Designing an antibody Fv against a DUF424 family protein

The target is a DUF424 family protein from the TACK group: MSRDIFYVDIRYSPRYGQFITVYDKDVKERHEVFKDKTYTKIVNKDELIQLFKSSISIILYGKKCIEIGIKERFIHPDAVAKQYGVEVAIYIDTRRS

The starting Fv, numbered sequentially along each chain: VH: QVQLVQSGAEVKKPGSSVKVSCKASGGPIFLLAISWVRQAPGQGLEWMGWILQIQGLENYAQKFQGRVIITADESSNTAYMELNSLKSEDTAVYYCAKVDGFSSRRREPKVTQAFDIWGQGTMVTVSS VL: DIVLTQTPLSLPVSLGDQASISCRSSQSLLKSNGNTSLHWYLQKPGQSPKLLIYKVSNRASGVPDRFSGSGSGTDFTLKISRVEAEDLGVYFCSQSPLYTPFTFGAGTKLELK

The predicted pose of the binder on its target:
Amino acid sequence: MSRDIFYVDIRYSPRYGQFITVYDKDVKERHEVFKDKTYTKIVNKDELIQLFKSSISIILYGKKCIEIGIKERFIHPDAVAKQYGVEVAIYIDTRRS
Amino acid sequence: QVQLVQSGAEVKKPGSSVKVSCKASGGPIFLLAISWVRQAPGQGLEWMGWILQIQGLENYAQKFQGRVIITADESSNTAYMELNSLKSEDTAVYYCAKVDGFSSRRREPKVTQAFDIWGQGTMVTVSS
Amino acid sequence: DIVLTQTPLSLPVSLGDQASISCRSSQSLLKSNGNTSLHWYLQKPGQSPKLLIYKVSNRASGVPDRFSGSGSGTDFTLKISRVEAEDLGVYFCSQSPLYTPFTFGAGTKLELK
Repeated sequence: MSRDIFYVDIRYSPRYGQFITVYDKDVKERHEVFKDKTYTKIVNKDELIQLFKSSISIILYGKKCIEIGIKERFIHPDAVAKQYGVEVAIYIDTRRS
Repeated sequence: QVQLVQSGAEVKKPGSSVKVSCKASGGPIFLLAISWVRQAPGQGLEWMGWILQIQGLENYAQKFQGRVIITADESSNTAYMELNSLKSEDTAVYYCAKVDGFSSRRREPKVTQAFDIWGQGTMVTVSS
Repeated sequence: DIVLTQTPLSLPVSLGDQASISCRSSQSLLKSNGNTSLHWYLQKPGQSPKLLIYKVSNRASGVPDRFSGSGSGTDFTLKISRVEAEDLGVYFCSQSPLYTPFTFGAGTKLELK
């Protein structure tokens, strides 16, 4: 019954398409580095997965959104690291080159 | 397959600046994480910084913070490293290298987290 | 910053010898998730470095199985079971968790006696 929400900043390159930054709820609301970062919308898990599929690049901050990225096979577990004490992972769709 | 080709050797005077180019082929530079590493004659490797332009991410080694500027130009598919206020100690071969630290396909079998593709190097000599 | 100390700095060999190169880290490289981003590069004379071993023990594509890596925590070893002429050059260990400073060992020159 999780009501997990995610903060998403959606950006667009006319040449390359949509790219997004995703924050877990607690990261965006509580973390000293990320609390003041801009965002476009707040989404649930199903909406987040649709955004993954339509994005050429994804950056994920937080354990929950990264777990979704791994399960949906955008994020390789070996590519997960930490920055500012928060898990971070990046997906880049190089097939569009 | 991605390839990286760098600009030619340069001779510079102390106090000047140098800007080394790294042209990518086989993929758009905008989507690549490009790192710069230097090697003084007979010495080891020293990381300078990296850029990932699509996400607006940059990271610089503390030693070079304030002296190095790493950029990329989409239209020429070229990354640049500019080093300012040159000293004789900056005489080195400068390499660009692709970082393999990010997921790039949905069923990618591995991510090495290493520098998997290197440019040929650019010798920069700083002498009076 | 993490300091990597390689020993020896020069390793004279005859072709066919076994060779062993050590890399010691000033801090444990073992992450809480079990990953260790310790890599080895070979720089042949006049060439750019090339990735040889990644994440302690994994051979890069095209690297012969005479190369092996091992170790954990702070102590890591690269071994060459039978040195060939194409193996001569300088070997660097490296640690590179992409969101923190990359560092390299000083290098080990593998050269003929």

All structures here are modeled, so every effect on binding is a prediction, not a measurement.

1. Problem: Heavy-chain F30 (CDR-H1) rests on target Y16, and F102 (CDR-H3) on target I90 and I92. Is the F30M, F102W mutant predicted to bind less or more avidly than the template, the best design so far? Solution: About equally. Both new side chains keep the same partners, apparently preserving the hydrophobic contact. The starting design remains the template.

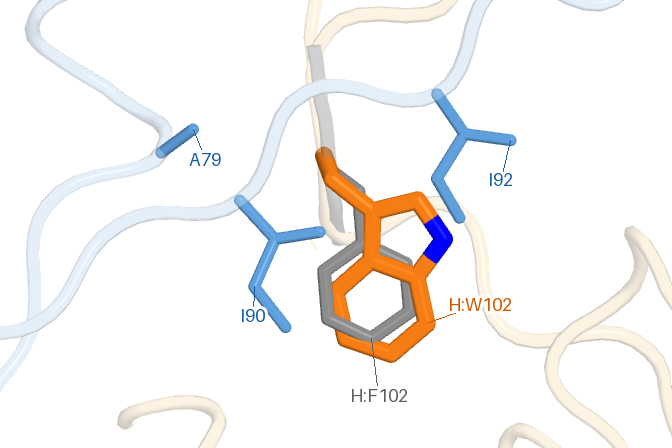
Heavy-chain F102W beside target A79, I90 and I92, with the old side chain gray, the new one orange and target residues blue. The close-ups each come from a single predicted structure, whose polar contacts are dashed; the text counts only contacts that most of the models share.

2. Problem: Heavy-chain G27, in CDR-H1, has no steady contact with the target. Does G27S sacrifice binding strength? Solution: No, predicted strength is preserved. Serine finds no lasting partner either, which probably explains why. The template keeps glycine.

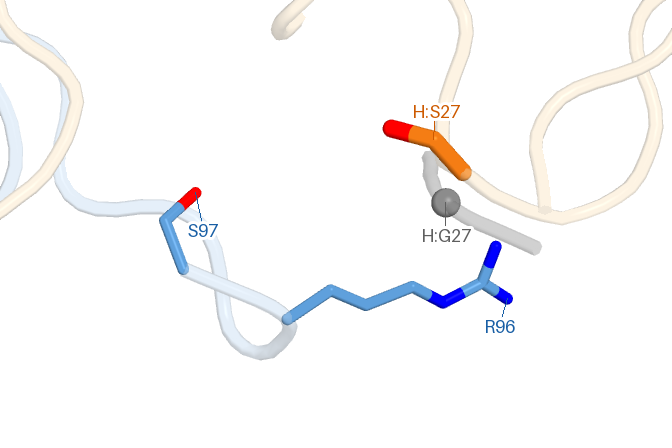
Heavy-chain G27S with target R96 and S97.

3. Problem: Heavy-chain V111, in CDR-H3, lies against target H76, D78 and A79. Is V111F worth making? Solution: Not for binding; no change is expected. The ring meets the same residues, so this partly polar patch seems to accept bulk without rewarding it. Valine stays.

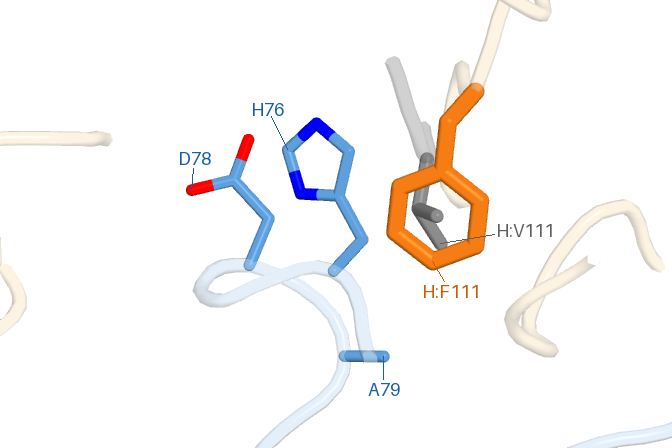
Heavy-chain V111F with target H76, D78 and A79.

4. Problem: Heavy-chain P28, in CDR-H1, touches target Y16 and S97. What does P28T do to binding? Solution: It enhances predicted binding, and this mutant becomes the template. Threonine keeps both partners, so local contacts do not explain the gain. Over in CDR-H3, R105 now meets target R95, while R106 and R107 hydrogen-bond to the backbone of target E72 and R73. Removing the rigid proline may let the Fv settle differently.

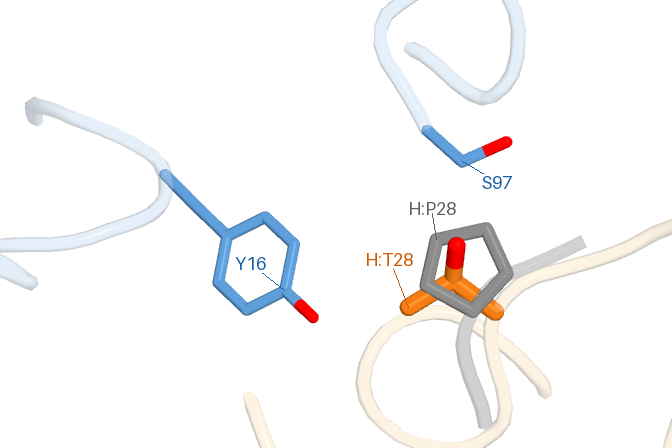
Heavy-chain P28T with target Y16 and S97.

5. Problem: Heavy-chain S103, in CDR-H3, hydrogen-bonds to the backbone of target F74 and H76, pairs backbone to backbone with target I90 and I92, and touches target Y91. Would the Fv bind better or worse after S103M? Solution: Neither; the prediction is similar. Methionine loses those bonds but lies against the two isoleucines, while heavy-chain S104 takes over the bond to target H76. These changes may compensate, and the template is unchanged.

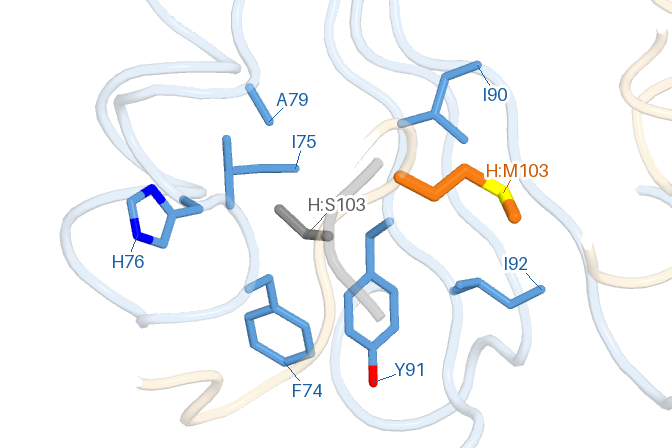
Heavy-chain S103M among target F74, H76, I90, Y91 and I92.

6. Problem: Heavy-chain Q55 (CDR-H2) hydrogen-bonds to target S57 and touches target I59, while S104 (CDR-H3) bonds through its backbone to target T94. How does the Q55R, S104T mutant fare against the template? Solution: It fares better in the prediction and becomes the template. Arginine lies along target F19, S57 and I59 and hydrogen-bonds to target T21 and S57. Its long stem and polar tip plausibly suit this mixed surface. Threonine keeps the backbone pairing and also nestles against target T94. Either replacement could contribute.

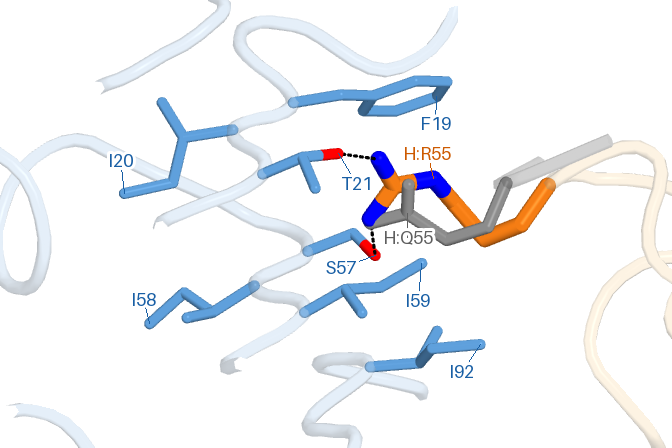
Heavy-chain Q55R with target F19, T21, S57 and I59.

7. Problem: Heavy-chain R55 spans target F19, T21, S57 and I59, and F102 covers target I90 and I92. Is the R55L, F102W mutant expected to bind less or more avidly? Solution: Far less avidly, so both replacements are dropped. Leucine touches target I59 and I90 but cannot make arginine's hydrogen bonds, while tryptophan keeps phenylalanine's partners. The lost bonds are a likely cost, though the larger ring may share the blame.

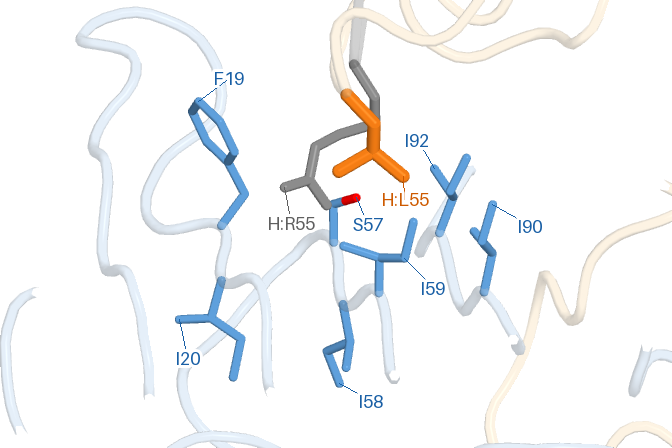
Heavy-chain R55L with target F19, S57, I59 and I90.

8. Problem: In CDR-H3, heavy-chain T104 pairs with the backbone of target T94, and R107 with that of target R73, close to its like charge. Do T104S and R107Y together sacrifice binding strength? Solution: No, computed strength is preserved, and the template stands. Both backbone pairings survive, and removing the charge brings no evident benefit. Since serine serves again at 104, R55 probably supplied the gain in mutant 6.

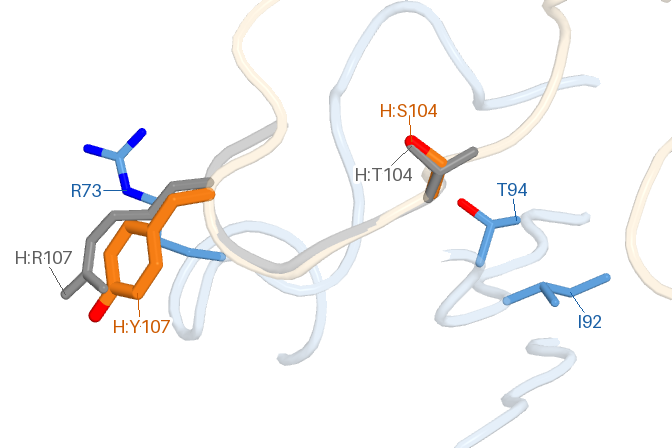
Heavy-chain T104S and R107Y with target R73, I92 and T94.

9. Problem: Heavy-chain I54 (CDR-H2) contacts target Y16 and F19, and light-chain Y99 (CDR-L3) covers target A81, Q83 and V88. Are I54S and Y99G worth making together? Solution: Not for binding; little change is expected. Serine retains only target F19, and glycine just grazes target K82. The lost packing may be dispensable, though the contacts do not show why. Neither replacement is kept.

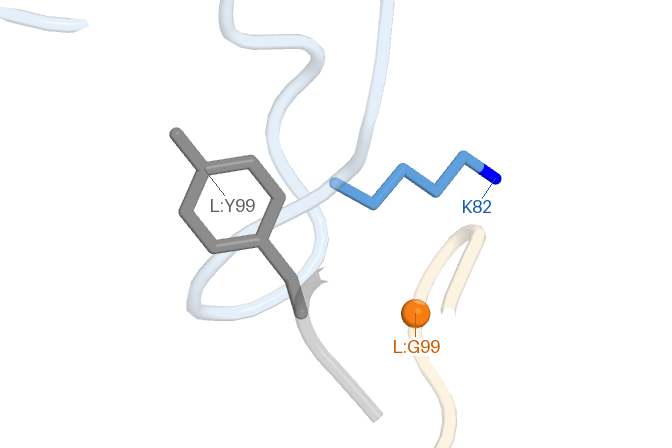
Light-chain Y99G near target K82, with the old binder laid onto the new pose.

10. Problem: Heavy-chain R107 leans on target R73 and pairs with its backbone. What does R107S alone do to binding? Solution: It leaves predicted binding unchanged. Serine keeps both interactions. With arginine, tyrosine and serine all accepted, the backbone probably matters more here than the side chain. The template keeps arginine.

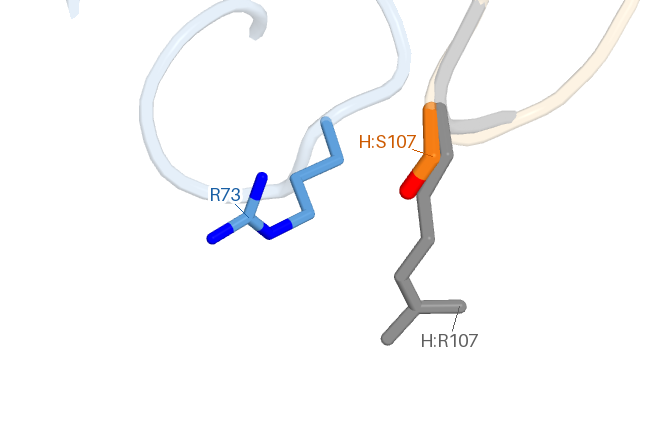
Heavy-chain R107S with target R73.

11. Problem: Heavy-chain R105, in CDR-H3, rests against target R95. Would the Fv bind better or worse after R105K? Solution: Neither; it is modeled as similar. Lysine offers another long, positive side chain to the same partner, so it probably plays the same role. R105 stays.

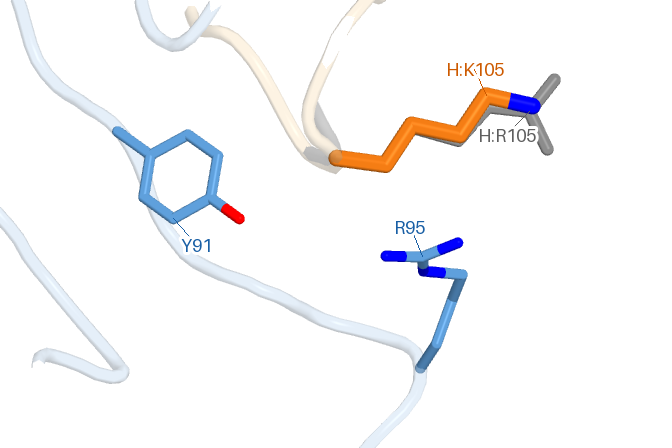
Heavy-chain R105K with target Y91 and R95.

12. Problem: Heavy-chain L31 (CDR-H1) touches target Y16, I92 and T94, and L52 (CDR-H2) touches target I90 and I92. How does the L31I, L52A mutant fare? Solution: About equally in the prediction, leaving the template as it is. Isoleucine keeps only target T94, and alanine has no steady contact. However, heavy-chain I54 now reaches target I92, and L57 reaches target I59 and I90, so neighbors may be covering the vacated surface.

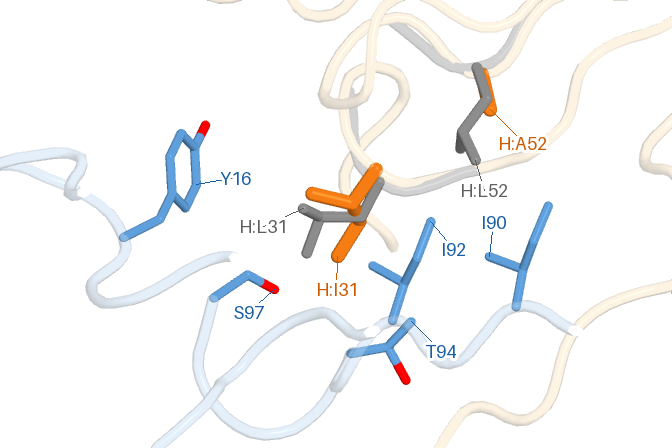
Heavy-chain L31I and L52A with target Y16, I90, I92 and T94.

13. Problem: Heavy-chain F30 lies on target Y16, and S103 hydrogen-bonds to the backbone of target F74, H76, I90 and I92. Is the F30W, S103G mutant predicted to bind less or more avidly? Solution: Less avidly, and it is set aside. Tryptophan still meets target Y16, but glycine only brushes target I90, Y91 and I92, and heavy-chain T104 loses target T94. Unlike methionine, glycine offers no packing in exchange for serine's bonds, which may explain the loss, though F30W could contribute.

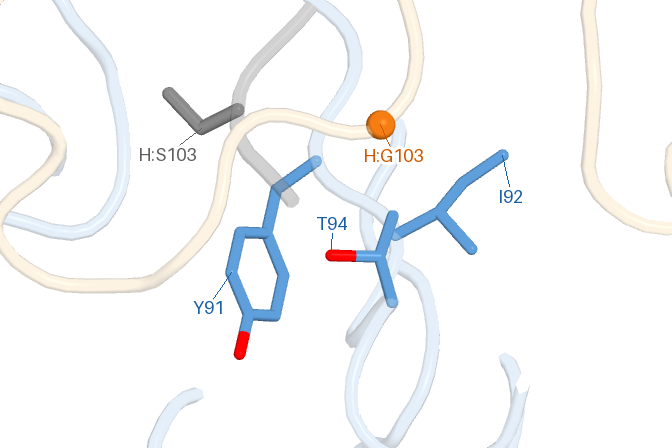
Heavy-chain S103G near target Y91, I92 and T94, with the old binder laid onto the new pose.

14. Problem: Heavy-chain G101, in CDR-H3, only skims target A79. Does G101Y sacrifice binding strength? Solution: No, predicted strength improves, and this mutant becomes the template. The ring settles on target A79 and A81, whose small side chains likely leave room for it over nonpolar surface that glycine cannot cover.

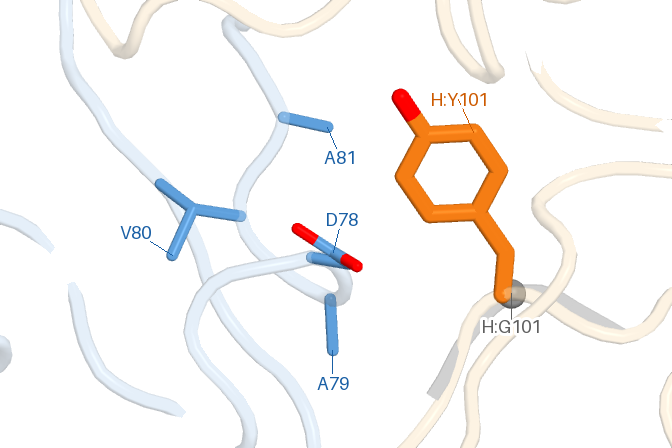
Heavy-chain G101Y with target D78, A79, V80 and A81.

15. Problem: Heavy-chain F102, now next to Y101, contacts target I90. Is F102W worth making on its own? Solution: Probably not; binding is predicted to fall, so phenylalanine stays. Tryptophan reaches both target I90 and I92, so the contacts do not explain the drop. The larger ring, tolerated in mutant 1, may fit less comfortably among the replacements made since.

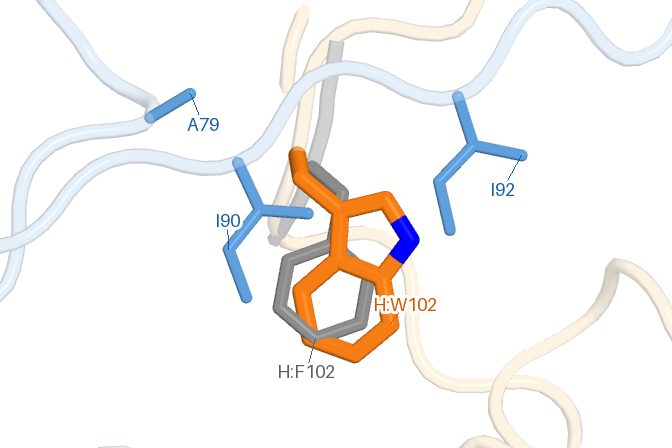
Heavy-chain F102W with target A79, I90 and I92.

16. Problem: Light-chain N33, in CDR-L1, makes only glancing contact with target P77. What does N33L do to binding? Solution: It leaves computed binding unchanged. Leucine reaches target V80, but this nonpolar contact is perhaps too peripheral to matter. The template keeps asparagine.

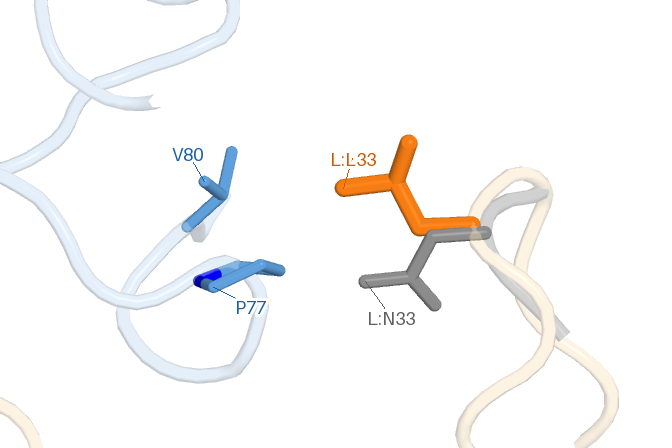
Light-chain N33L with target P77 and V80.

The best design is mutant 14, which carries heavy-chain P28T, Q55R, G101Y and S104T and is predicted to bind far better than the start: VH: QVQLVQSGAEVKKPGSSVKVSCKASGGTIFLLAISWVRQAPGQGLEWMGWILQIRGLENYAQKFQGRVIITADESSNTAYMELNSLKSEDTAVYYCAKVDYFSTRRREPKVTQAFDIWGQGTMVTVSS VL: DIVLTQTPLSLPVSLGDQASISCRSSQSLLKSNGNTSLHWYLQKPGQSPKLLIYKVSNRASGVPDRFSGSGSGTDFTLKISRVEAEDLGVYFCSQSPLYTPFTFGAGTKLELK

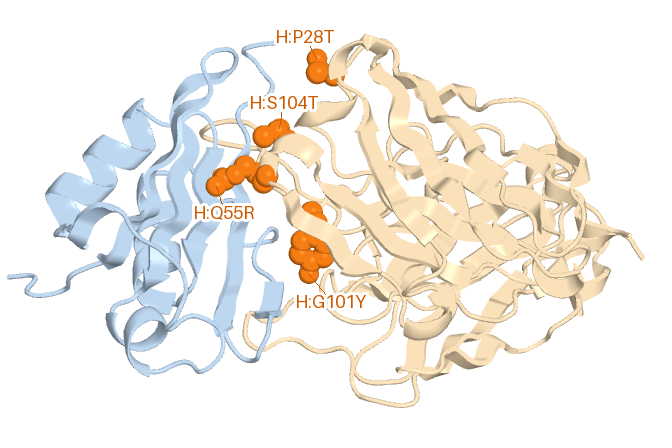
The final complex, with the target pale blue, the binder pale orange and side chains that differ from the start as orange spheres.

For this target, the predictions favor a CDR-H3 that bonds to its backbone, through heavy-chain S103 at target I90 and I92, T104 at target T94 and R107 at target R73. Position 104 accepts serine or threonine, and 107 accepts varied side chains. They also favor tyrosine at heavy-chain 101 over target A79 and A81, phenylalanine at 102 against target I90, and threonine over proline at 28. At heavy-chain 55, the long, hydrogen-bonding arginine appears to suit target F19, T21, S57 and I59. Heavy-chain R106 and light-chain K55 form salt bridges with target E72 and D78, though neither is tested by replacement.

The predictions argue against tryptophan at heavy-chain 102 in the final design and, less certainly because each comes with a second replacement, against leucine at 55 and glycine at 103. Extra hydrophobic bulk at heavy-chain 111 or light-chain 33 brings no predicted gain.